Antibody design against an acyl carrier protein

The target is an acyl carrier protein from Streptomyces varsoviensis: MVRDDIVDLMVSTFEVAPDDIRDDAGLEELGLDSMAQVELADRVGATLGLDIPEEEFTGNSTLGDIVEAVQRRQERQKEARSS

The starting antibody Fv, with its heavy (HC) and light (LC) chains each numbered sequentially, is: VH: DVQLQESGPSLVKPSQTLSLTCSVTGDSISSGKWSWIRKFPGNRLEYMGYVTGAGYTFYNPSLKSRISITRDTSKNQYYLDLNSVTTEDTATYYCANLGRIYWGQGTLVTVSA VL: DIVLTQSPATLSVTPGNSVSLSCRASQSVSKYVHWYQQKSHESPRLLIKAASTLVSGIPSRFSGSGSGTDFTLSINSVETEDFGMYFCQQILKKPRTFGGGTKLEIK

Predicted structure:
């Protein structure tokens, strides 16, 4: 699922401790600076086959915000292909 | 291609500050988490902390306020300062980026009168 | 801190035989254990991520299993280059902590 894929990247590539991960956690609070957030957006997009603007992954965004934004983009992509 | 190299004194006196440098080639330290890890005599490993390219830090509480990890992105180096050392700080010190699976070769630092 | 206890402390094996190394955590760490190999005068080498994921470039004779508090590293048909120290590491909670190690040596 989208959340699991994002969490796996955060843990494996960005060294985020899984115990610190909650949907209300801010990305900077998790130790992801602005450059890391751009890199995370790029890797999430590559993993899921989505074009995710870097602006979706800002320092004030929470994990929950990011998951919702990515899920909306994924749903739009599925609907376009079904139409 | 990517190389992490520790440098600094091999002998430090008790109560002094242990200062080490990690020089990174083949990748930029402007992003990622750049860590220090030490191995004591008897093979016990301890994760000490990290600094990010932006200067954000985490320190192991066991080191309290004795530890400082800093970086200089223009030199592509990051640093360990461990204050008020005792003989119990004798160890091999490694620099590492665990997310990118980079390790330095390690440097033995002995704390002795 | 989460304490990891590795057993046995030393394991003697004849090349060609298989072995299993144990790591037990003081509290549940889910799947969040890594396994490292360290040979004399070398830095640690990551073998297994998250209990069971083999790192790219590591021989397939290495495998990991377990979750919660009990974890196992298995080496199928030990080769001479496999002798050395093996450490488990939990990555669930900061600070990351390591086990005390198992020395794998020739019998």
């Amino acid at each position: 699922m989208v959340r699991d894929d994002i969490v796996d990247l955060m843990v494996s590539t960005f060294e985020v401790a899984p115990d610190d991960i909650r949907d209300d956690a801010g990305l900077e609070e998790l130790g992801l600076d602005s450059m890391a957030q751009v890199e995370l957006a790029d890797r999430v997009g590559a993993t899921l086959g989505l074009d995710i603007p870097e602006e979706e992954f800002t320092g004030n965004s929470t994990l929950g915000d990011i998951v919702e934004a990515v899920q909306r983009r994924q749903e739009r992509q599925k609907e376009a292909r079904s139409s | 291609d990517v190389q992490l190299q520790e440098s600094g004194p091999s002998l430090v006196k008790p109560s002094q500050t242990l200062s080490l440098t990690c020089s990174v080639t083949g990748d930029s330290i402007s992003s990622g988490k750049w860590s220090w890890i030490r191995k004591f005599p008897g093979n016990r490993l301890e994760y000490m902390g990290y600094v990010t390219g932006a200067g954000y830090t985490f320190y192991n509480p066991s080191l309290k306020s004795r530890i400082s990890i800093t970086r200089d992105t223009s030199k592509n180096q990051y640093y360990l300062d461990l204050n008020s050392v005792t003989t119990e700080d004798t160890a091999t010190y490694y620099c590492a980026n665990l997310g990118r699976i980079y390790w330095g070769q390690g440097t033995l630092v002995t704390v002795s009168a | 801190d989460i304490v990891l206890t590795q057993s046995p402390a030393t394991l003697s094996v004849t090349p060609g035989n298989s072995v299993s190394l144990s790591c037990r955590a003081s509290q549940s760490v889910s799947k969040y254990v890594h396994w490292y190999q360290q040979k004399s005068h070398e830095s640690p080498r990551l073998l297994i991520k998250a209990a069971s994921t083999l790192v790219s470039g590591i021989p397939s004779r290495f495998s990991g299993s377990g979750s919660g508090t009990d974890f196992t590293l298995s080496i199928n048909s030990v080769e001479t280059e496999d002798f050395g120290m093996y450490f488990c590491q939990q990555i669930l909670k900061k600070p990351r902590t390591f086990g005390g190690g198992t020395k794998l040596e020739i019998k």

Nothing here has been measured: every structure and every effect on binding is a computer prediction.

Round 1. In the third binding loop of the light chain, CDR-L3, LC I91 grazes target V11, A17 and P18, and LC R96 grazes target E15. What do LC I91V and LC R96K do together? Result: Computed binding goes down, so the starting design remains the running best. LC K96 forms a salt bridge with target E15, while LC V91 no longer reaches target V11. The smaller valine may give up more than the charge pair adds, though the two changes are not tested apart.

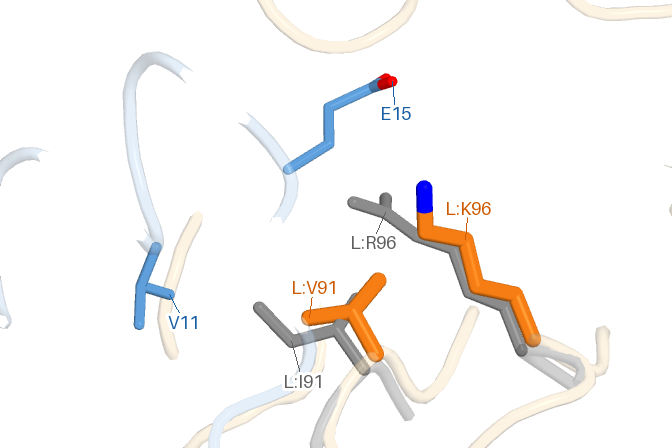
LC I91V and LC R96K near target V11 and E15, with old side chains in gray, new ones in orange and target residues in blue. The close-ups each come from a single predicted structure, whose polar contacts are dashed; only those that persist from model to model count as bonds in the text.

Round 2. In CDR-H1, HC S30 rests against target M35, while HC K33 hydrogen-bonds to the backbone of target F14 and E15 and lies against E15 and G31. How does a design with HC S30N and HC K33S fare? Result: It ranks far lower and is dropped, with no reliable binding position predicted. Serine is probably too short to reach the backbone that lysine holds, but the asparagine may also contribute.

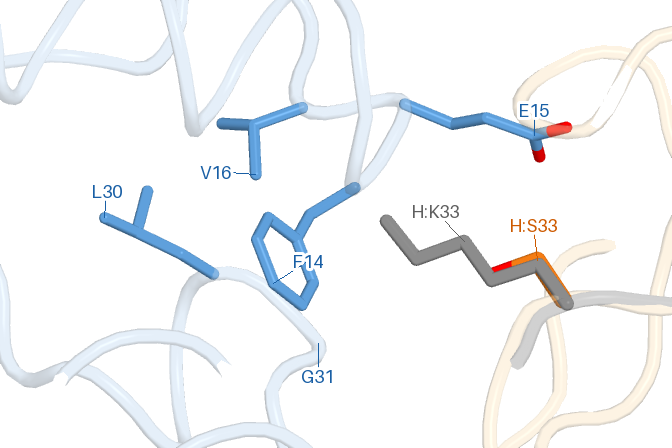
HC K33S overlaid on the earlier pose, beside target F14, E15 and G31.

Round 3. In CDR-L3, LC K93 lies against target D19, and LC R96 just brushes target E15. What follows from LC K93D with LC R96K? Result: Predicted affinity is much lower, the complex is uncertain, and the starting design stays. Aspartate puts a negative charge beside the acidic target D19. That repulsion is the likelier cause, since LC K96 is compatible with a defined complex in round 1.

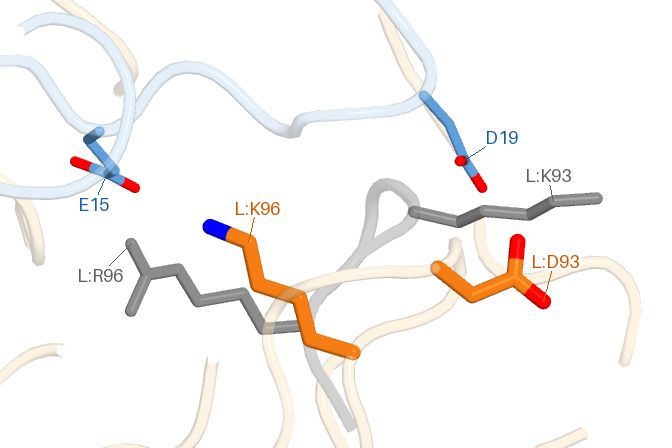
LC K93D and LC R96K with target E15 and D19.

Round 4. HC A54, in CDR-H2, touches target D33 and hydrogen-bonds to it through its own backbone. LC L92, in CDR-L3, covers target P18 and D19 and makes a backbone-to-backbone hydrogen bond with D19. What is the effect of HC A54H plus LC L92V? Result: The predicted effect is strongly negative, with no dependable pose, and neither change is kept. Histidine may crowd a close approach to the target, or the short, branched valine may cover the proline poorly.

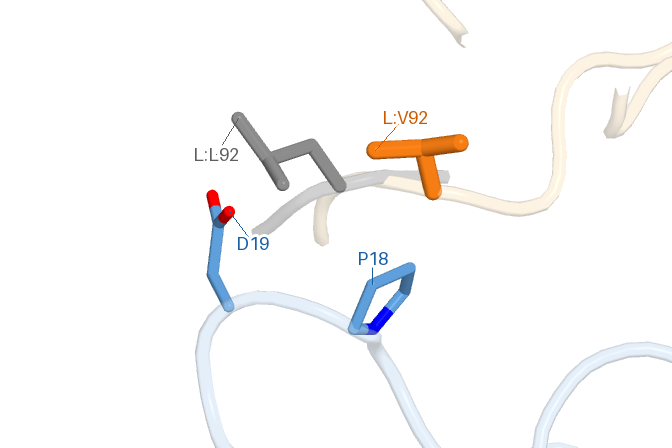
LC L92V next to target P18 and D19.

Round 5. HC R100, in CDR-H3, forms a salt bridge with E39 on a target helix. What happens with HC R100S alone? Result: This change is expected to reduce affinity sharply and is discarded. The antibody has no convincing placement on the target. Serine lacks both the reach and the charge of arginine, so the starting design may depend on the salt bridge, or more broadly on positive charge facing an acidic protein.

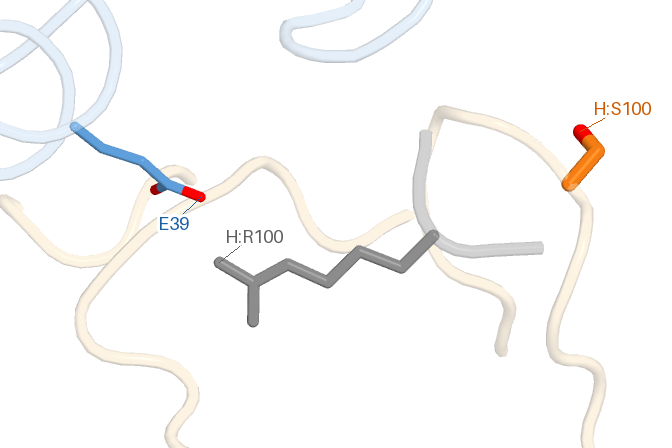
HC R100S overlaid on the earlier pose, opposite target E39.

Round 6. HC S30 touches target M35, and the ring of LC Y32, in CDR-L1, sits against target V11 and P18. How does HC S30N combine with LC Y32I? Result: Computed binding falls steeply, no clear complex emerges, and the running best is unchanged. Isoleucine is hydrophobic but lacks the flat aromatic face that suits a proline. However, HC S30N also appears in round 2, so it cannot be ruled out as the cause.

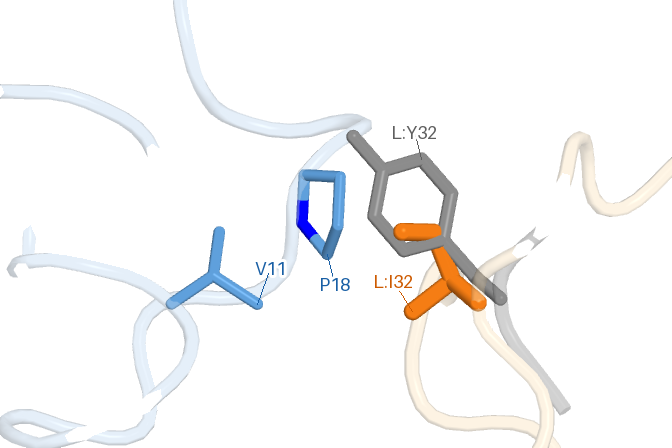
LC Y32I overlaid on the earlier pose, with target V11 and P18.

Round 7. LC K94, in CDR-L3, lies along target A17 and forms a salt bridge with target D20. What does LC K94R do? Result: Predicted affinity is higher, and this design becomes the running best. LC R94 keeps the same partners, and elsewhere HC Y56 gains a hydrogen bond to target E28. The broad guanidinium group of arginine may engage the aspartate better and settle the antibody into a closer overall fit.

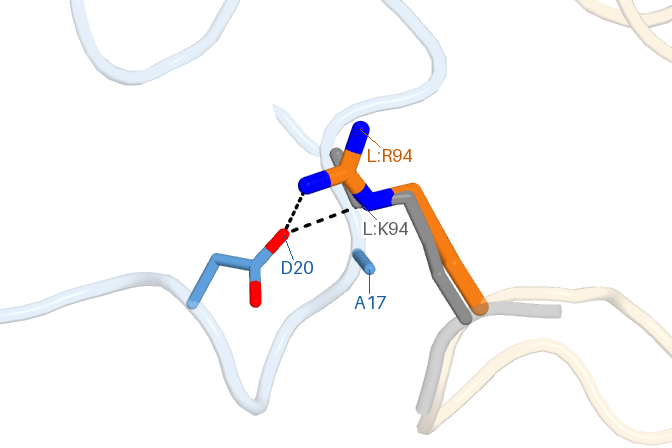
LC K94R beside target A17 and D20.

Round 8. In the running best, HC K33 hydrogen-bonds to the backbone of target F14 and E15 and leans on E15. How does HC K33A compare? Result: It ranks much lower, lacks a trustworthy pose, and is set aside. This single change shows that the position matters by itself. Alanine, like the serine of round 2, presumably cannot stand in for a long side chain that delivers an amino group to backbone carbonyls.

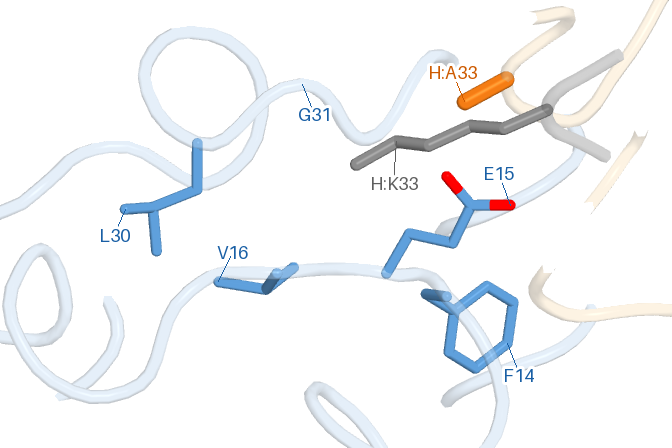
HC K33A facing target F14, E15 and G31.

Round 9. LC I91 makes glancing contact with target V11, A17 and P18, and LC R96 now forms a salt bridge with target E15. What comes of LC I91P and LC R96Y? Result: The pair is expected to reduce affinity greatly and is not carried forward. The binding position becomes uncertain. Tyrosine removes the positive charge facing target E15, and proline may distort CDR-L3; either could be responsible.

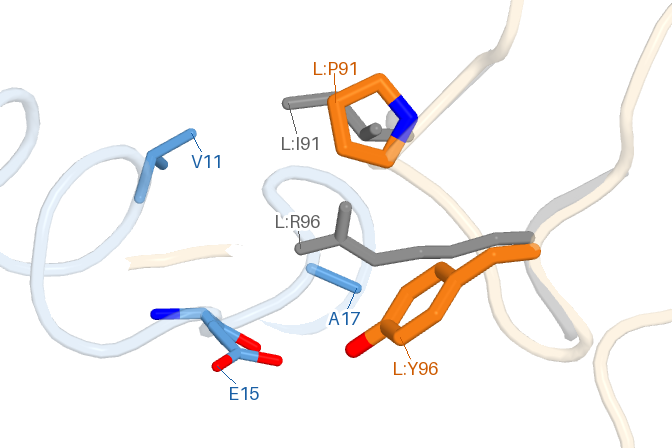
LC I91P and LC R96Y overlaid on the earlier pose, near target V11, E15 and A17.

Round 10. HC T52, in CDR-H2, hydrogen-bonds to D33 in a target loop. What is the outcome of HC T52S? Result: Computed binding drops a long way, with no settled pose, so threonine stays. Serine still has a hydroxyl, so the contact alone does not explain the loss. The methyl group of threonine may hold that hydroxyl in position or support the loop's shape.

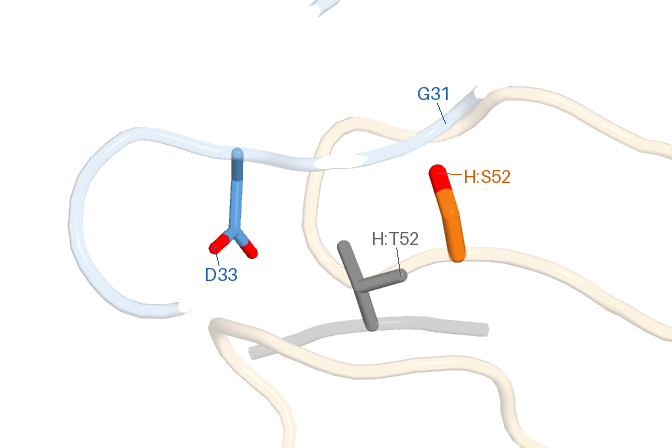
HC T52S with target G31 and D33.

Round 11. HC S31, in CDR-H1, rests on target M35. How does the design respond to HC S31D? Result: The predicted effect is heavily negative, the complex is poorly defined, and serine is retained. Target M35 has the acidic D33 and E39 nearby, so an added carboxylate probably meets repulsion where a small, neutral side chain fits.

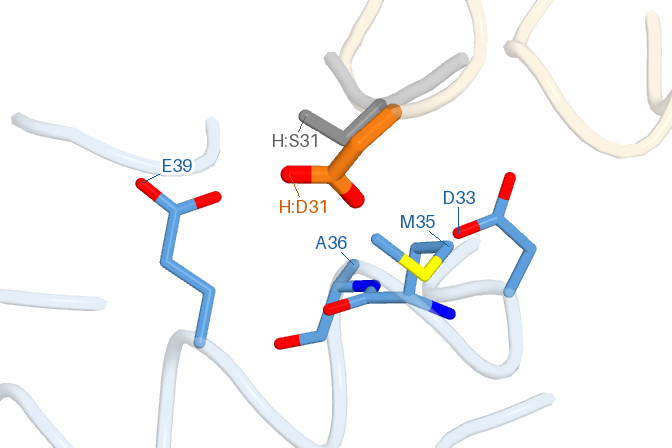
HC S31D overlaid on the earlier pose, among target D33, M35 and E39.

Round 12. In CDR-H2, HC G53 skims target D33, while HC Y56 hydrogen-bonds to target E28 and lies across E28, G31 and D33. What do HC G53Q and HC Y56F bring? Result: Predicted affinity is far lower, no credible pose is found, and both are dropped. Glutamine may not fit the space or backbone shape that glycine allows. Phenylalanine also gives up a hydrogen bond, but this pairing cannot show whether that matters.

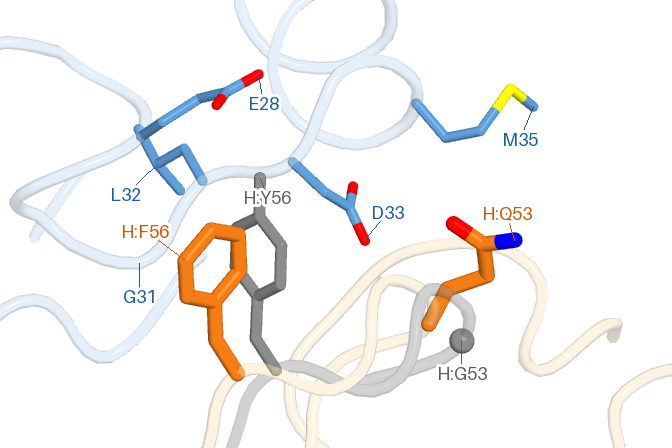
HC G53Q and HC Y56F near target E28, G31 and D33.

Round 13. HC K33 touches target E15 and donates hydrogen bonds to the backbone of target F14 and E15. What about HC K33E? Result: The design ranks far below the running best, without a reliable complex, and lysine stays. Glutamate has length, but it cannot donate those bonds and likely repels target E15. Together with serine and alanine, it suggests that this site needs a long, positively charged donor.

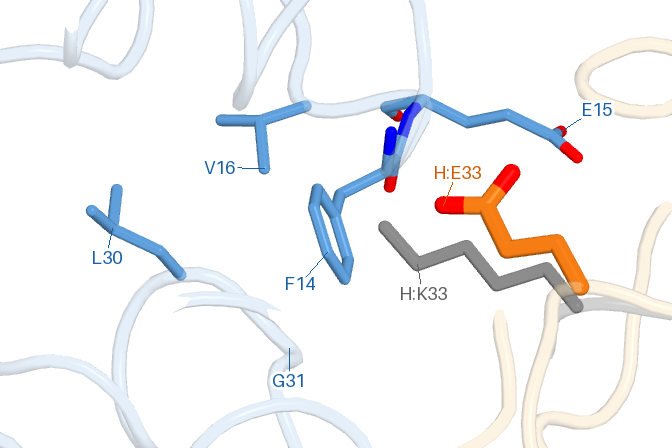
HC K33E overlaid on the earlier pose, by target F14, E15 and G31.

Round 14. HC T52 hydrogen-bonds to target D33, whereas HC F58, also in CDR-H2, has no consistent contact with the target. How do HC T52S and HC F58Y perform together? Result: Computed binding goes down sharply, the placement is again doubtful, and neither is adopted. HC T52S is enough for a large loss in round 10, so it probably accounts for this one. The tyrosine does not rescue it.

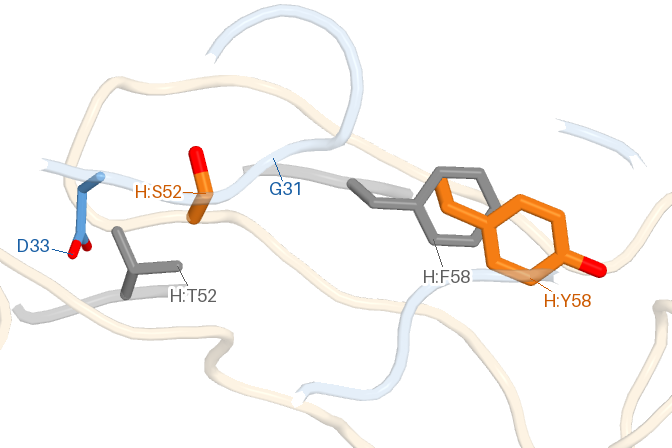
HC T52S and HC F58Y, shown with target G31 and D33.

Round 15. LC L92 covers target P18 and D19 and bonds to the D19 backbone, while LC R96 pairs with target E15. What is the effect of LC L92Y with LC R96K? Result: The pair is expected to enhance affinity and joins LC K94R in the running best. Both new residues keep those contacts, and HC Y56 now also touches target L32. The gain comes despite losing the HC L98 backbone hydrogen bond to target E15 and the HC R100 salt bridge to target E39, so that bridge is not essential here. An aromatic ring may cover target P18 better, though neither change is isolated.

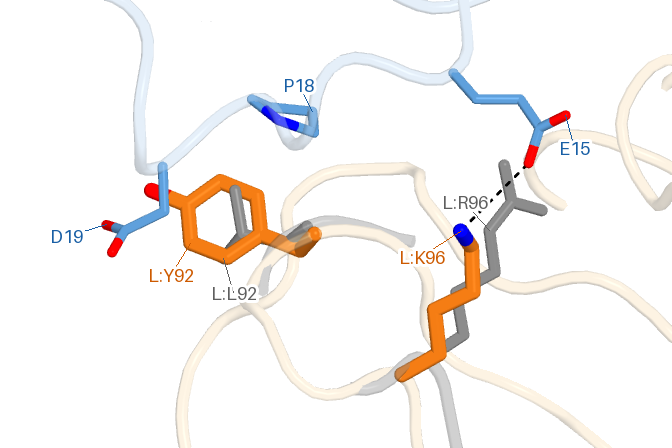
LC L92Y and LC R96K with target E15, P18 and D19.

Round 16. HC Y56 hydrogen-bonds to target E28 and spreads over E28, G31, L32 and D33, while LC I91 only grazes target V11, A17 and P18. Where do HC Y56M and LC I91Y leave the design? Result: Computed binding goes up, and both enter the running best. HC M56 still lies against target E28, G31 and D33, but without the hydrogen bond or the L32 contact. LC Y91 sits firmly on target V11, and HC S31 gains a hydrogen bond to target E39. The larger ring may fill space that isoleucine, valine and proline cannot, while flexible methionine may adapt to the target loop. The credit cannot be divided between them.

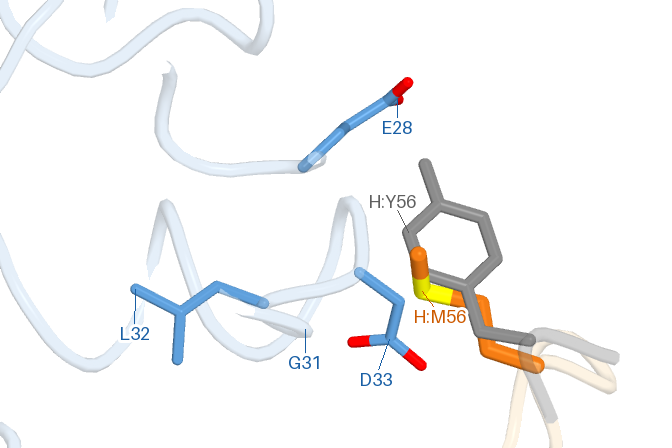
HC Y56M against target E28, G31, L32 and D33.

Round 17. In CDR-H3, HC N97 lightly touches target E15, and the backbone of HC G99 hydrogen-bonds to the same residue. What happens with HC N97Y and HC G99V? Result: Predicted affinity is much lower, no firm pose remains, and the running best stands. Both changes add bulk near target E15, which may crowd it or bend the loop away from its hydrogen bond.

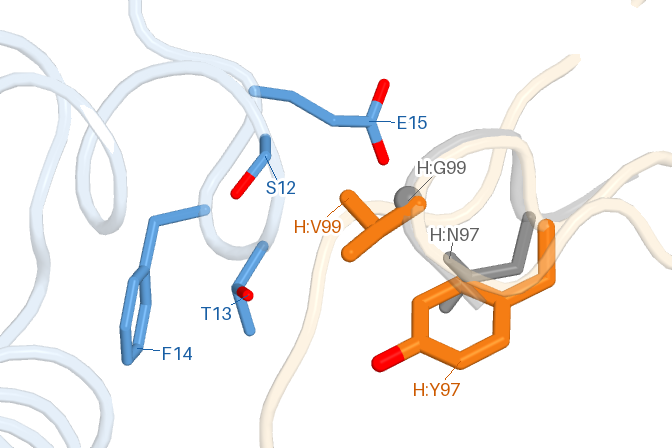
HC N97Y and HC G99V overlaid on the earlier pose, near target T13, F14 and E15.

The best design overall comes from round 16 and carries HC Y56M with LC I91Y, L92Y, K94R and R96K. It ranks far higher than the start, and its interface is predicted with confidence.

Its sequence is: VH: DVQLQESGPSLVKPSQTLSLTCSVTGDSISSGKWSWIRKFPGNRLEYMGYVTGAGMTFYNPSLKSRISITRDTSKNQYYLDLNSVTTEDTATYYCANLGRIYWGQGTLVTVSA VL: DIVLTQSPATLSVTPGNSVSLSCRASQSVSKYVHWYQQKSHESPRLLIKAASTLVSGIPSRFSGSGSGTDFTLSINSVETEDFGMYFCQQYYKRPKTFGGGTKLEIK

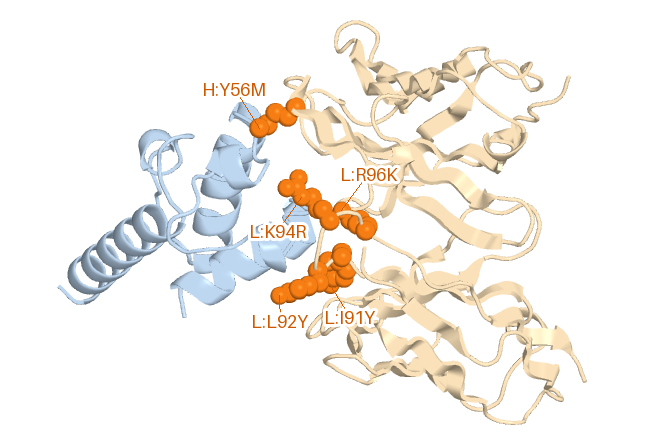
The whole final complex, with the target in pale blue, the antibody in pale orange and side chains that differ from the start as orange spheres.

The predictions favor positive charge facing the target's acidic stretch from E15 to D20. HC K33 holds the backbone of target F14 and E15, LC K96 pairs with E15, LC K93 lies against D19, and LC R94 pairs with D20, where arginine outranks lysine. For the hydrophobic patch at target V11 and P18, the favored design uses aromatic rings: LC Y32, Y91 and Y92, the last also hydrogen-bonding to target D19.

Elsewhere the predictions favor compact residues. HC T52 and the HC A54 backbone bond to target D33, HC S31 meets target M35 and E39, and the HC G99 backbone bonds to target E15. HC 56 can cover target E28, G31 and D33 without a hydroxyl.

The clearest changes to avoid, on these predictions, are acids at HC 31 or 33, a short side chain at HC 33, and serine at HC 52 or HC 100. An acid at LC 93, smaller side chains at LC 32, 91 or 92, loss of charge at LC 96, and added bulk at HC 30, 53, 54, 97 or 99 also look unfavorable, although that evidence comes only from paired changes.